# Substitutions in a minibinder against an Actinomycetes acyl-CoA thioesterase

Target, acyl-CoA thioesterase from Actinomycetes: MTGLRQLRRRVEHVDTDAGGVVHFSRYASLLETAVLENLDRLGVGVRQLTDQGLELAVRDLRMSYRASARFLDRLRVDVQVDRVAGATCELSGAVHREPDGDVAGELLATGALVLCVVDRAGGQAVALPAPLRRALRECRHERQAPTAAEGDRDE

Starting binder: GLRRFERRKYRRVLRFMREYLKRIKDRDPAAYRNLRKQIRQAEDLIDDSDDEEAVYDELEAVRELLSFQLRRHGIDDFEAELAELEAQ

Structure prediction before any mutation:
């Protein structure tokens, strides 16, 4: 309801290898999805940019993997805006397995993304459109007043 | 008043960026044209806006875009030279 919303997903068969273990590359996809769904909800996402002849691009992605999830685990994806510049935005996120019965909650992966906007016709990076920049800054300001609610779920 | 706060400094920065942009005109005409357009838009905003935050944001975007293109073409001293200009 404020800022960036968490993404929740149950691990599906397509996300796993033959042993039921999530491919590490799916964690990056989950972080990207969490970011993109939030931007779409805020009216500044891929669809809105496409209508303007623009494309959202990931300029850099870094991931750290700590543990793996299995088929049917419940995942929580948290994302946050760390820095908004004129032409780029830096975001970070985490993927947790949520507790389920005797299965303990656990941090599975963390990541950082650098987003930019590209003019589709020329392939050149451009300034973040003002609506996108403002929305991202609003999300960042909301993060700077953190609450214990987000942390309580993993304890 | 407030309309005069930073306009002179911003125009000086834009002129400096134009000089650096010329260095990639022949190497990358598409990037040159795109950045020339962005600089003109920033100049218009500096001239016409009372919103200093919007002006600063636009200038920051152009700086970032130009710096990226200059580095792609082996020009690495732009940020240091701009910092020296701004310190005056």
């Amino acid at each position: 309801m404020t800022g960036l919303r968490q993404l929740r997903r149950r691990v599906e068969h397509v996300d796993t290898d033959a042993g039921g273990v999530v491919h590490f590359s799916r964690y990056a996809s989950l972080l990207e999805t969490a970011v993109l769904e939030n931007l779409d909800r805020l009216g500044v996402g891929v669809r809105q940019l496409t209508d303007q002849g623009l494309e959202l691009a990931v300029r850099d992605l870094r991931m750290s993997y700590r543990a793996s999830a299995r088929f049917l685990d419940r995942l929580r994806v948290d994302v946050q805006v760390d820095r908004v510049a004129g032409a780029t935005c830096e975001l970070s996120g985490a993927v947790h397995r949520e507790p389920d019965g005797d299965v303990a909650g656990e941090l599975l992966a963390t990541g950082a993304l650098v987003l930019c906007v590209v003019d589709r016709a020329g392939g050149q990076a451009v300034a973040l459109p003002a609506p996108l920049r403002r929305a991202l800054r609003e999300c960042r300001h909301e993060r700077q007043a953190p609450t214990a609610a987000e942390g309580d779920r993993d304890e | 008043g407030l309309r005069r706060f930073e306009r002179r400094k911003y125009r000086r920065v834009l002129r400096f960026m134009r000089e650096y942009l010329k260095r990639i005109k022949d190497r990358d005409p598409a990037a040159y044209r795109n950045l020339r357009k962005q600089i003109r838009q920033a100049e218009d905003l500096i001239d016409d806006s009372d919103d200093e935050e919007a002006v600063y944001d636009e200038l920051e975007a152009v700086r970032e875009l130009l710096s990226f293109q200059l580095r792609r073409h082996g020009i690495d001293d732009f940020e240091a030279e701009l910092a020296e200009l701004e310190a005056q």

All structures and binding effects described here are predicted by computation, and none has been measured.

## The Gly86 loop and the Arg133 helix

The first mutant carries E64Q. Glu64, in binder helix 3, hydrogen-bonds to target Thr88 and the backbone of Gly86 and Ala87, and packs against Ala87 and Thr88. The predicted effect is a loss in affinity, and the mutant cannot be placed reliably on the target. Glutamine keeps the length but removes the charge, which may be important at this loop.

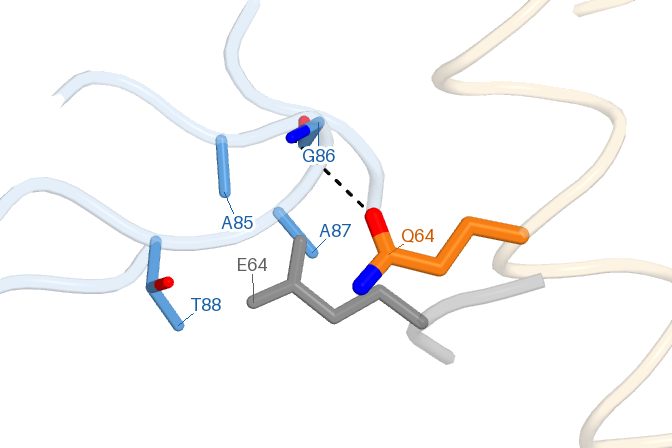
E64Q beside target Ala85 to Thr88, with the old side chain in gray, the new one in orange and target residues in blue. Each close-up shows one of several predicted models, with close polar atoms joined by dashes; the text follows the consensus of the predictions, so the two can differ.

The next mutant combines D57E with E64L. Binder Asp57 forms salt bridges with target Arg133 and Arg137, while Glu64 holds the loop. Against the target, the pair is predicted to perform worse than the baseline, still the starting design. No dependable binding geometry emerges. Leucine's side chain cannot hydrogen-bond to the loop, a plausible cause, although the two substitutions are not separated.

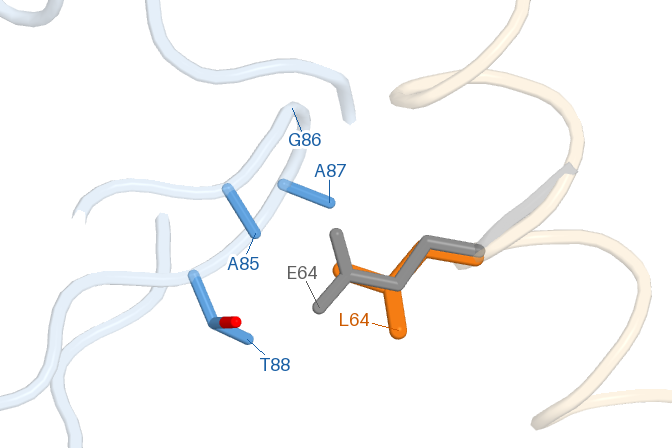
E64L laid onto the earlier design's pose, near target Ala85 to Thr88.

D57Y replaces that same arginine-paired aspartate with an aromatic residue. Following this substitution, the target is expected to be bound better, and the mutant becomes the baseline. Tyr57 packs against target Ala85, Arg133 and Arg137 and hydrogen-bonds to Arg137. Its broad ring and hydroxyl appear to outweigh the lost salt bridges.

Other contacts shift as well. Binder Gln38 gains a hydrogen bond to the target's Ala125 backbone, and binder Glu60 pairs with Arg83 and rests on Gly86, while Glu64 stops packing against Thr88.

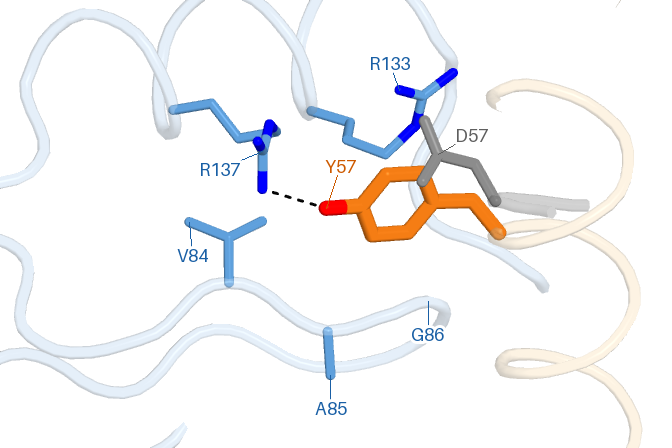
D57Y with target Val84, Ala85, Gly86, Arg133 and Arg137.

## The Gln124 to Ala127 loop

Q69E adds a charge to helix 3, where the baseline's Gln69 only grazes target Gln124. Modelled binding holds steady, and the baseline is kept. Glu69 makes similarly marginal contact, so the position probably contributes little.

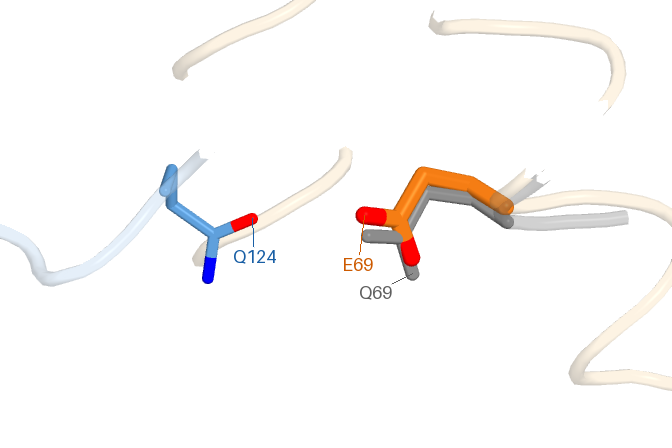
Q69E beside target Gln124.

L65V shortens binder Leu65, which lies against target Ala87, Ala125 and Val126. The predicted verdict is a severely impaired binder, with no trustworthy placement on the target. Valine is hydrophobic but may be too short to span this patch between the two loops.

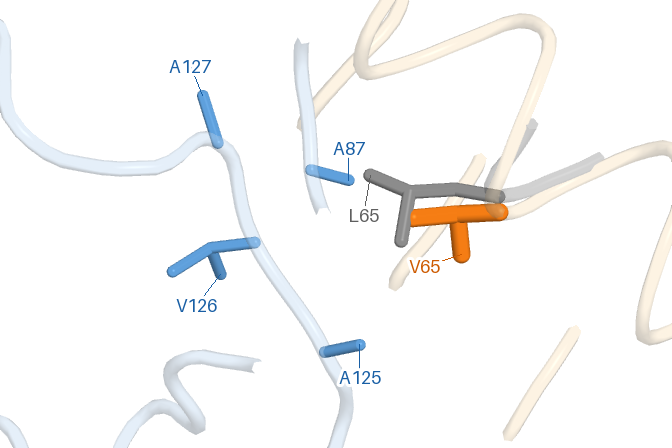
L65V with target Ala87, Ala125, Val126 and Ala127.

L65E puts a carboxylate in place of the same leucine. Per the model, it greatly impairs recognition of the target, and the complex is left poorly defined. Burying a charge against alanine and valine side chains would cost hydration with little in return.

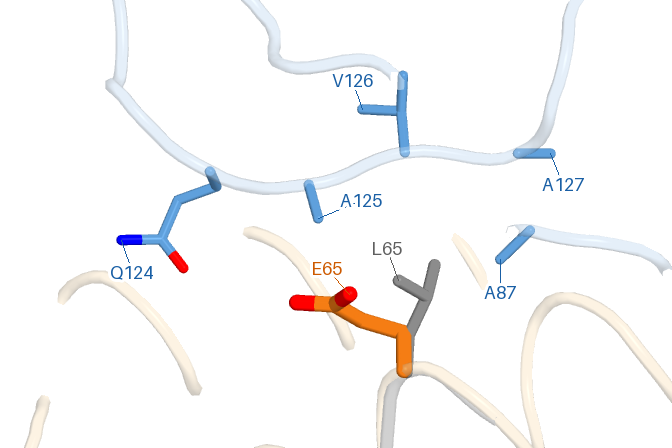
L65E laid onto the earlier design's pose, near target Ala87 and Gln124 to Ala127.

N34D and L65M are introduced together. Asn34, in binder helix 2, packs against target Gln124 and hydrogen-bonds to the Ala125 backbone, while Leu65 covers the nonpolar patch. The prediction is a large loss in affinity, with the binder's position uncertain. Aspartate lacks asparagine's hydrogen-bond donor, and methionine is more flexible than leucine and unbranched. Either could be responsible.

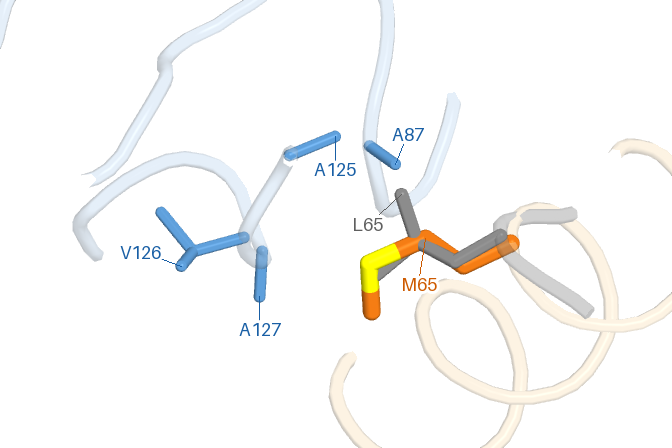
L65M with target Ala87, Ala125, Val126 and Ala127.

## Around Arg133 and Arg137

E53Y alters a helix 3 glutamate that forms a salt bridge with target Arg137. The mutant performs worse than the baseline in the model. Tyr53 finds no persistent contact with the target, so the ion pair seems to be lost without compensation. The ring that suits position 57 does not bring the same benefit one turn away.

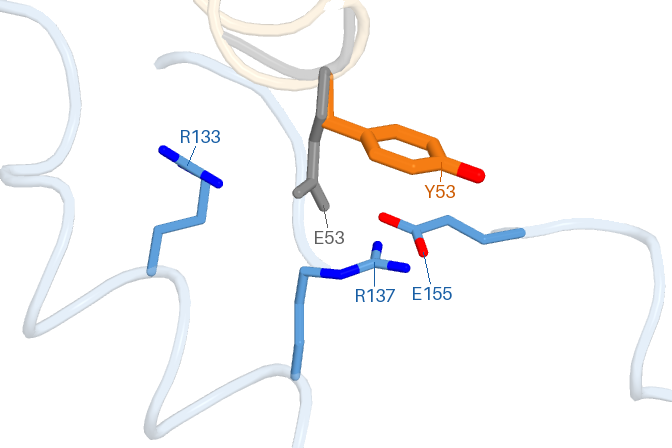
E53Y with target Arg133, Arg137 and Glu155.

Y57L exchanges the binder tyrosine that contacts target Ala85, Arg133 and Arg137 for leucine. The target is then expected to be bound far less well, and no convincing arrangement is found. Leucine has neither a flat face nor a hydroxyl, suggesting that hydrophobicity alone does not satisfy this site.

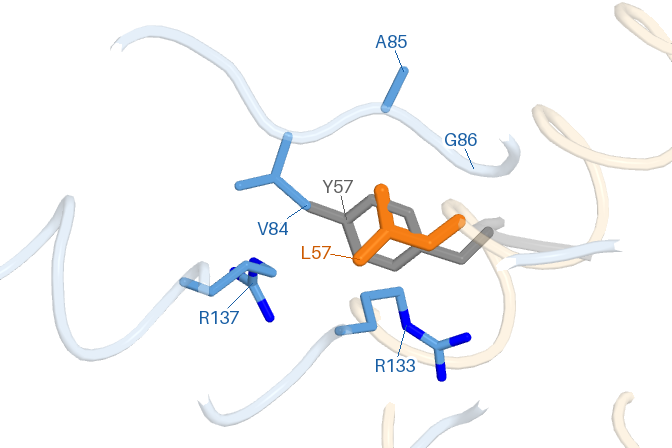
Y57L with target Val84, Ala85, Gly86, Arg133 and Arg137.

E53I and E58V remove two acidic residues from helix 3. Glu53 pairs with target Arg137, whereas Glu58 only brushes Ala127. Modelled binding drops sharply, and the docking is unreliable. The lost salt bridge may contribute, as may placing two β-branched residues in a helix, but neither substitution is tested alone.

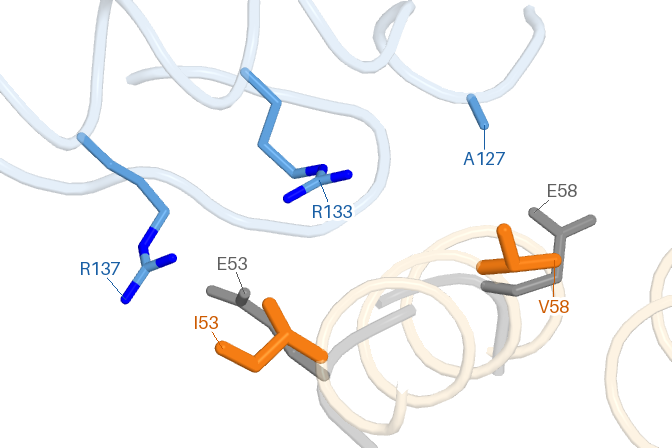
E53I and E58V with target Ala127, Arg133 and Arg137.

Y57Q places a polar amide where Tyr57 meets target Ala85 and the arginines. The result is predicted to be a much poorer binder, without a well-defined complex. Glutamine can hydrogen-bond but offers less packing surface. Together with Y57L, this suggests that tyrosine's advantage involves its ring, possibly in combination with its hydroxyl.

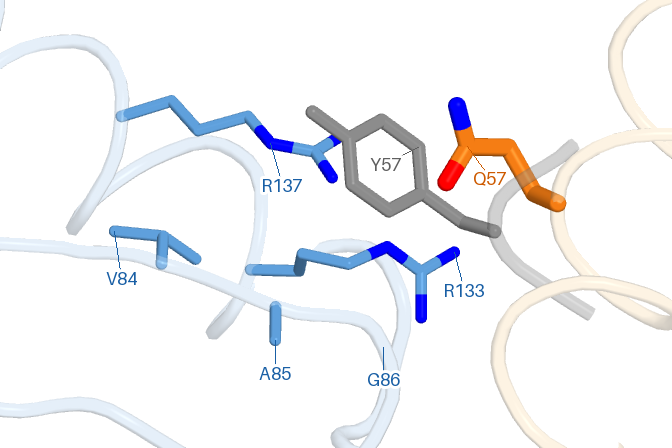
Y57Q with target Val84, Ala85, Gly86, Arg133 and Arg137.

## The Ala85 to Thr88 loop

E64D shortens the binder glutamate that hydrogen-bonds to target Gly86, Ala87 and Thr88. According to the model, recognition is strongly impaired, and the binder has no clear position. The charge is unchanged, so a likely explanation is that aspartate cannot reach the loop with the same geometry.

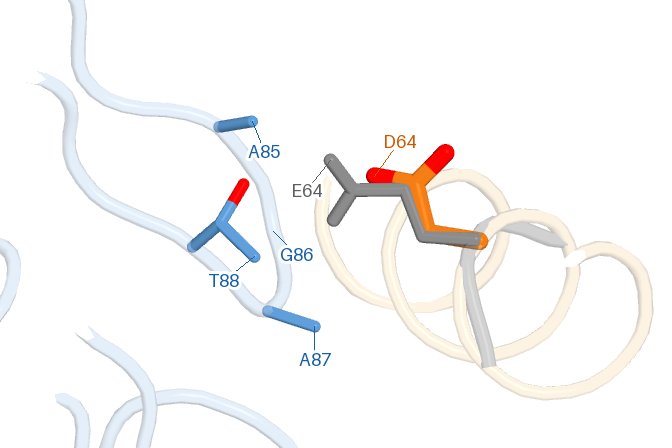
E64D laid onto the earlier design's pose, near target Ala85 to Thr88.

E64Q is now tested in the Tyr57 background, replacing the same loop-bound glutamate. The computed effect is a loss in affinity. This time Gln64 retains the hydrogen bonds and the packing against target Ala87, so the contacts alone do not explain the decline. A neutral amide may accept hydrogen bonds from the loop less strongly than a carboxylate does.

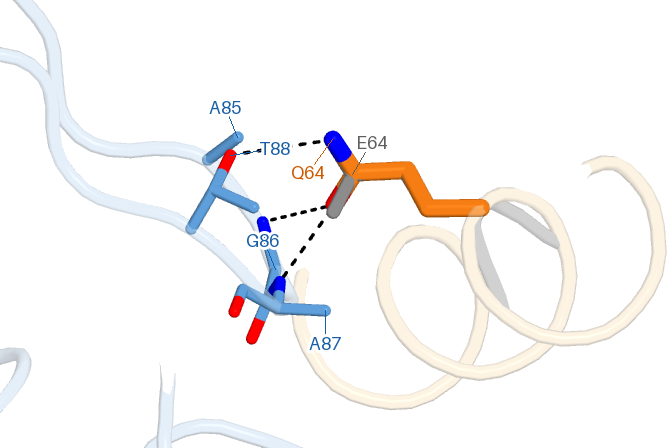
E64Q near target Ala85 to Thr88, with the old binder laid onto the new pose.

E53A is paired with E60R. Binder Glu53 forms its salt bridge with target Arg137. Glu60 forms one with Arg83, packs against Ala85 and Gly86, and hydrogen-bonds to the Gly86 backbone. The mutant is predicted to perform far worse than the baseline, and its placement is doubtful. Both ion pairs are forfeited and Arg60 could repel target Arg83, though the share of each substitution is unknown.

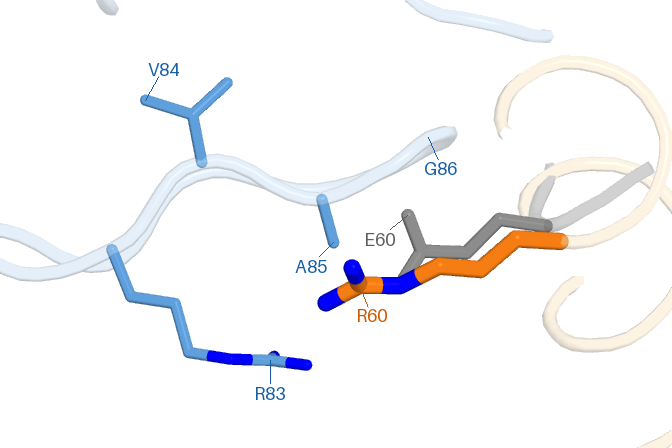
E60R laid onto the earlier design's pose, near target Arg83 to Gly86.

## Contacts with Ala125 and Gly86

L65I swaps leucine for its isomer against target Ala87, Ala125 and Val126. With this substitution the target is expected to be bound better, and the baseline now carries D57Y and L65I. Ile65 touches the same residues, so no new contact accounts for the gain. Its shape may fit the patch more closely while keeping the nonpolar bulk that valine lacks.

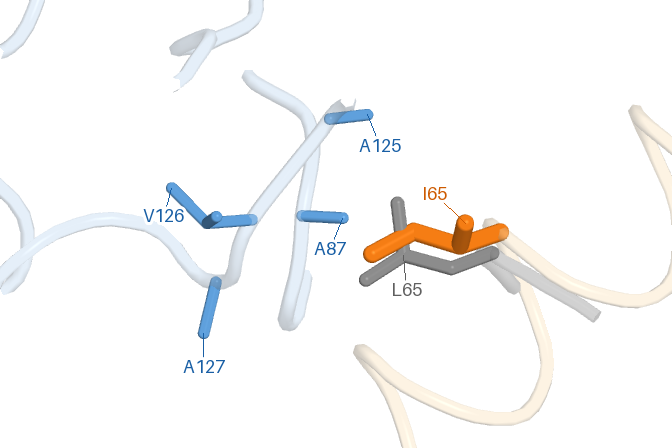
L65I with target Ala87, Ala125, Val126 and Ala127.

A30L and Q38N both lie in binder helix 2. Ala30 makes only glancing contact with target Gln124, and Gln38 hydrogen-bonds to the Ala125 backbone. Binding falls in the model. Leu30 has no consistent target contact and Asn38 scarcely reaches Ala125. The hydrogen bond from binder Asn34 to Ala125 and the salt bridge from Glu53 to Arg137 also disappear, suggesting a wider shift that cannot be assigned to either substitution.

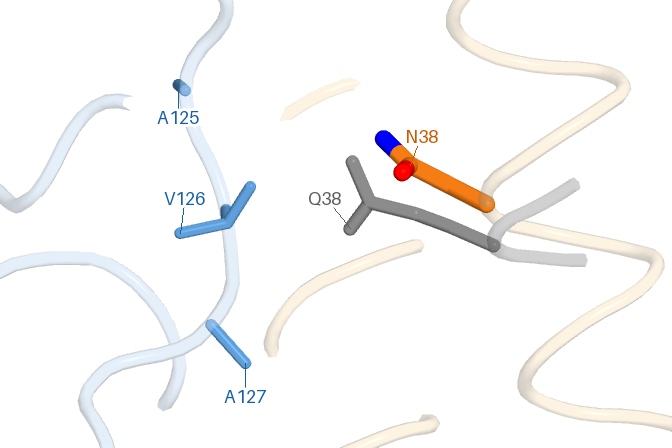
Q38N with target Ala125, Val126 and Ala127.

Q38L is combined with E60D. In the current baseline, Gln38 hydrogen-bonds to the target's Ala125 backbone, and Glu60 packs against Ala85 and Gly86. The predicted verdict is an improved binder, and both substitutions enter the baseline. Leu38 is barely in contact with Ala125, Asp60 packs against Gly86 and hydrogen-bonds to its backbone, and binder Glu64 regains its packing on Thr88. The shorter acid may seat the loop better, but the credit cannot be divided. The hydrogen bond from Gln38 appears dispensable in this combination.

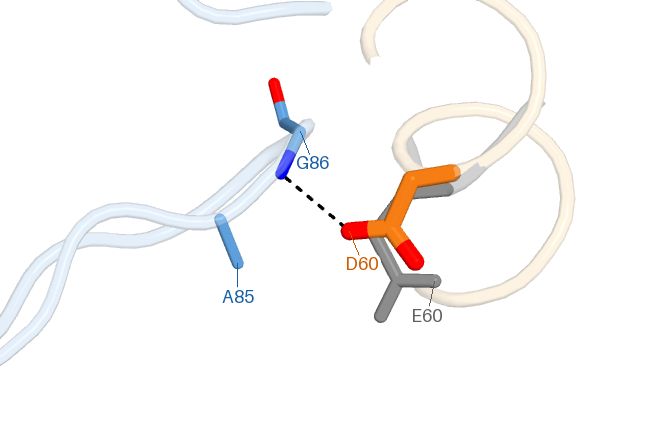
E60D with target Ala85 and Gly86.

A61K enlarges a helix 3 alanine that sits against target Gly86, Ala87 and Ala127. The model indicates greatly impaired recognition and offers no credible complex. A long, charged side chain probably cannot fit where the helix approaches both loops so closely.

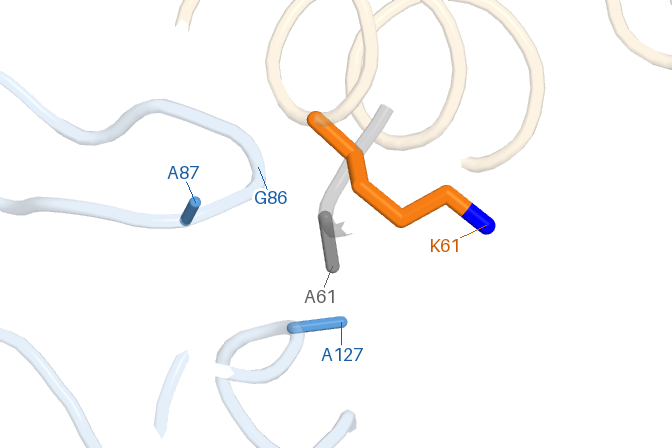
A61K with target Gly86, Ala87 and Ala127.

## The resulting complex

The best design carries Q38L, D57Y, E60D and L65I. It is predicted to bind far better than the starting design, and its interface is modelled with confidence.

Final binder: GLRRFERRKYRRVLRFMREYLKRIKDRDPAAYRNLRKLIRQAEDLIDDSDDEEAVYYELDAVREILSFQLRRHGIDDFEAELAELEAQ

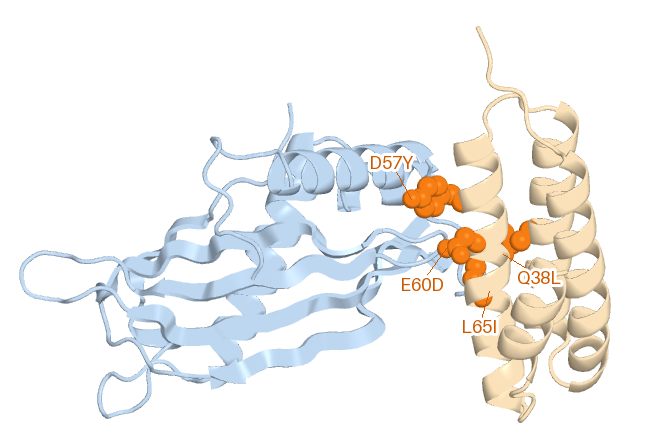
The whole final complex, with the target in pale blue, the binder in pale orange and side chains that differ from the start as orange spheres.

## What the target wants from a binder

The predictions favor an interface carried mainly by binder helix 3. At its center, position 64 calls for glutamate, whose charge and reach both appear to matter for hydrogen bonding to target Gly86, Ala87 and Thr88. Beside it, a small residue at 61 allows close approach, and isoleucine at 65 is the best tested match for target Ala87, Ala125 and Val126.

Toward the target's arginines, the predictions favor tyrosine at 57 against Arg133 and Arg137, with glutamate at 53 pairing with Arg137. Aspartate at 60 engages the Gly86 backbone, although its benefit is seen only alongside Leu38. Binder Asn34 contacts target Gln124 and Ala125, and binder Phe68 packs against Arg59, but neither is tested individually. Position 69 tolerates glutamine or glutamate.

On these predictions, the changes to avoid are shortening or neutralizing Glu64, putting lysine at 61, placing valine or a charge at 65, and replacing Tyr57 with leucine or glutamine. Every mutant that gives up the acid at 53 also fares worse, as does the one that reverses the charge at 60, although most of these carry a second substitution.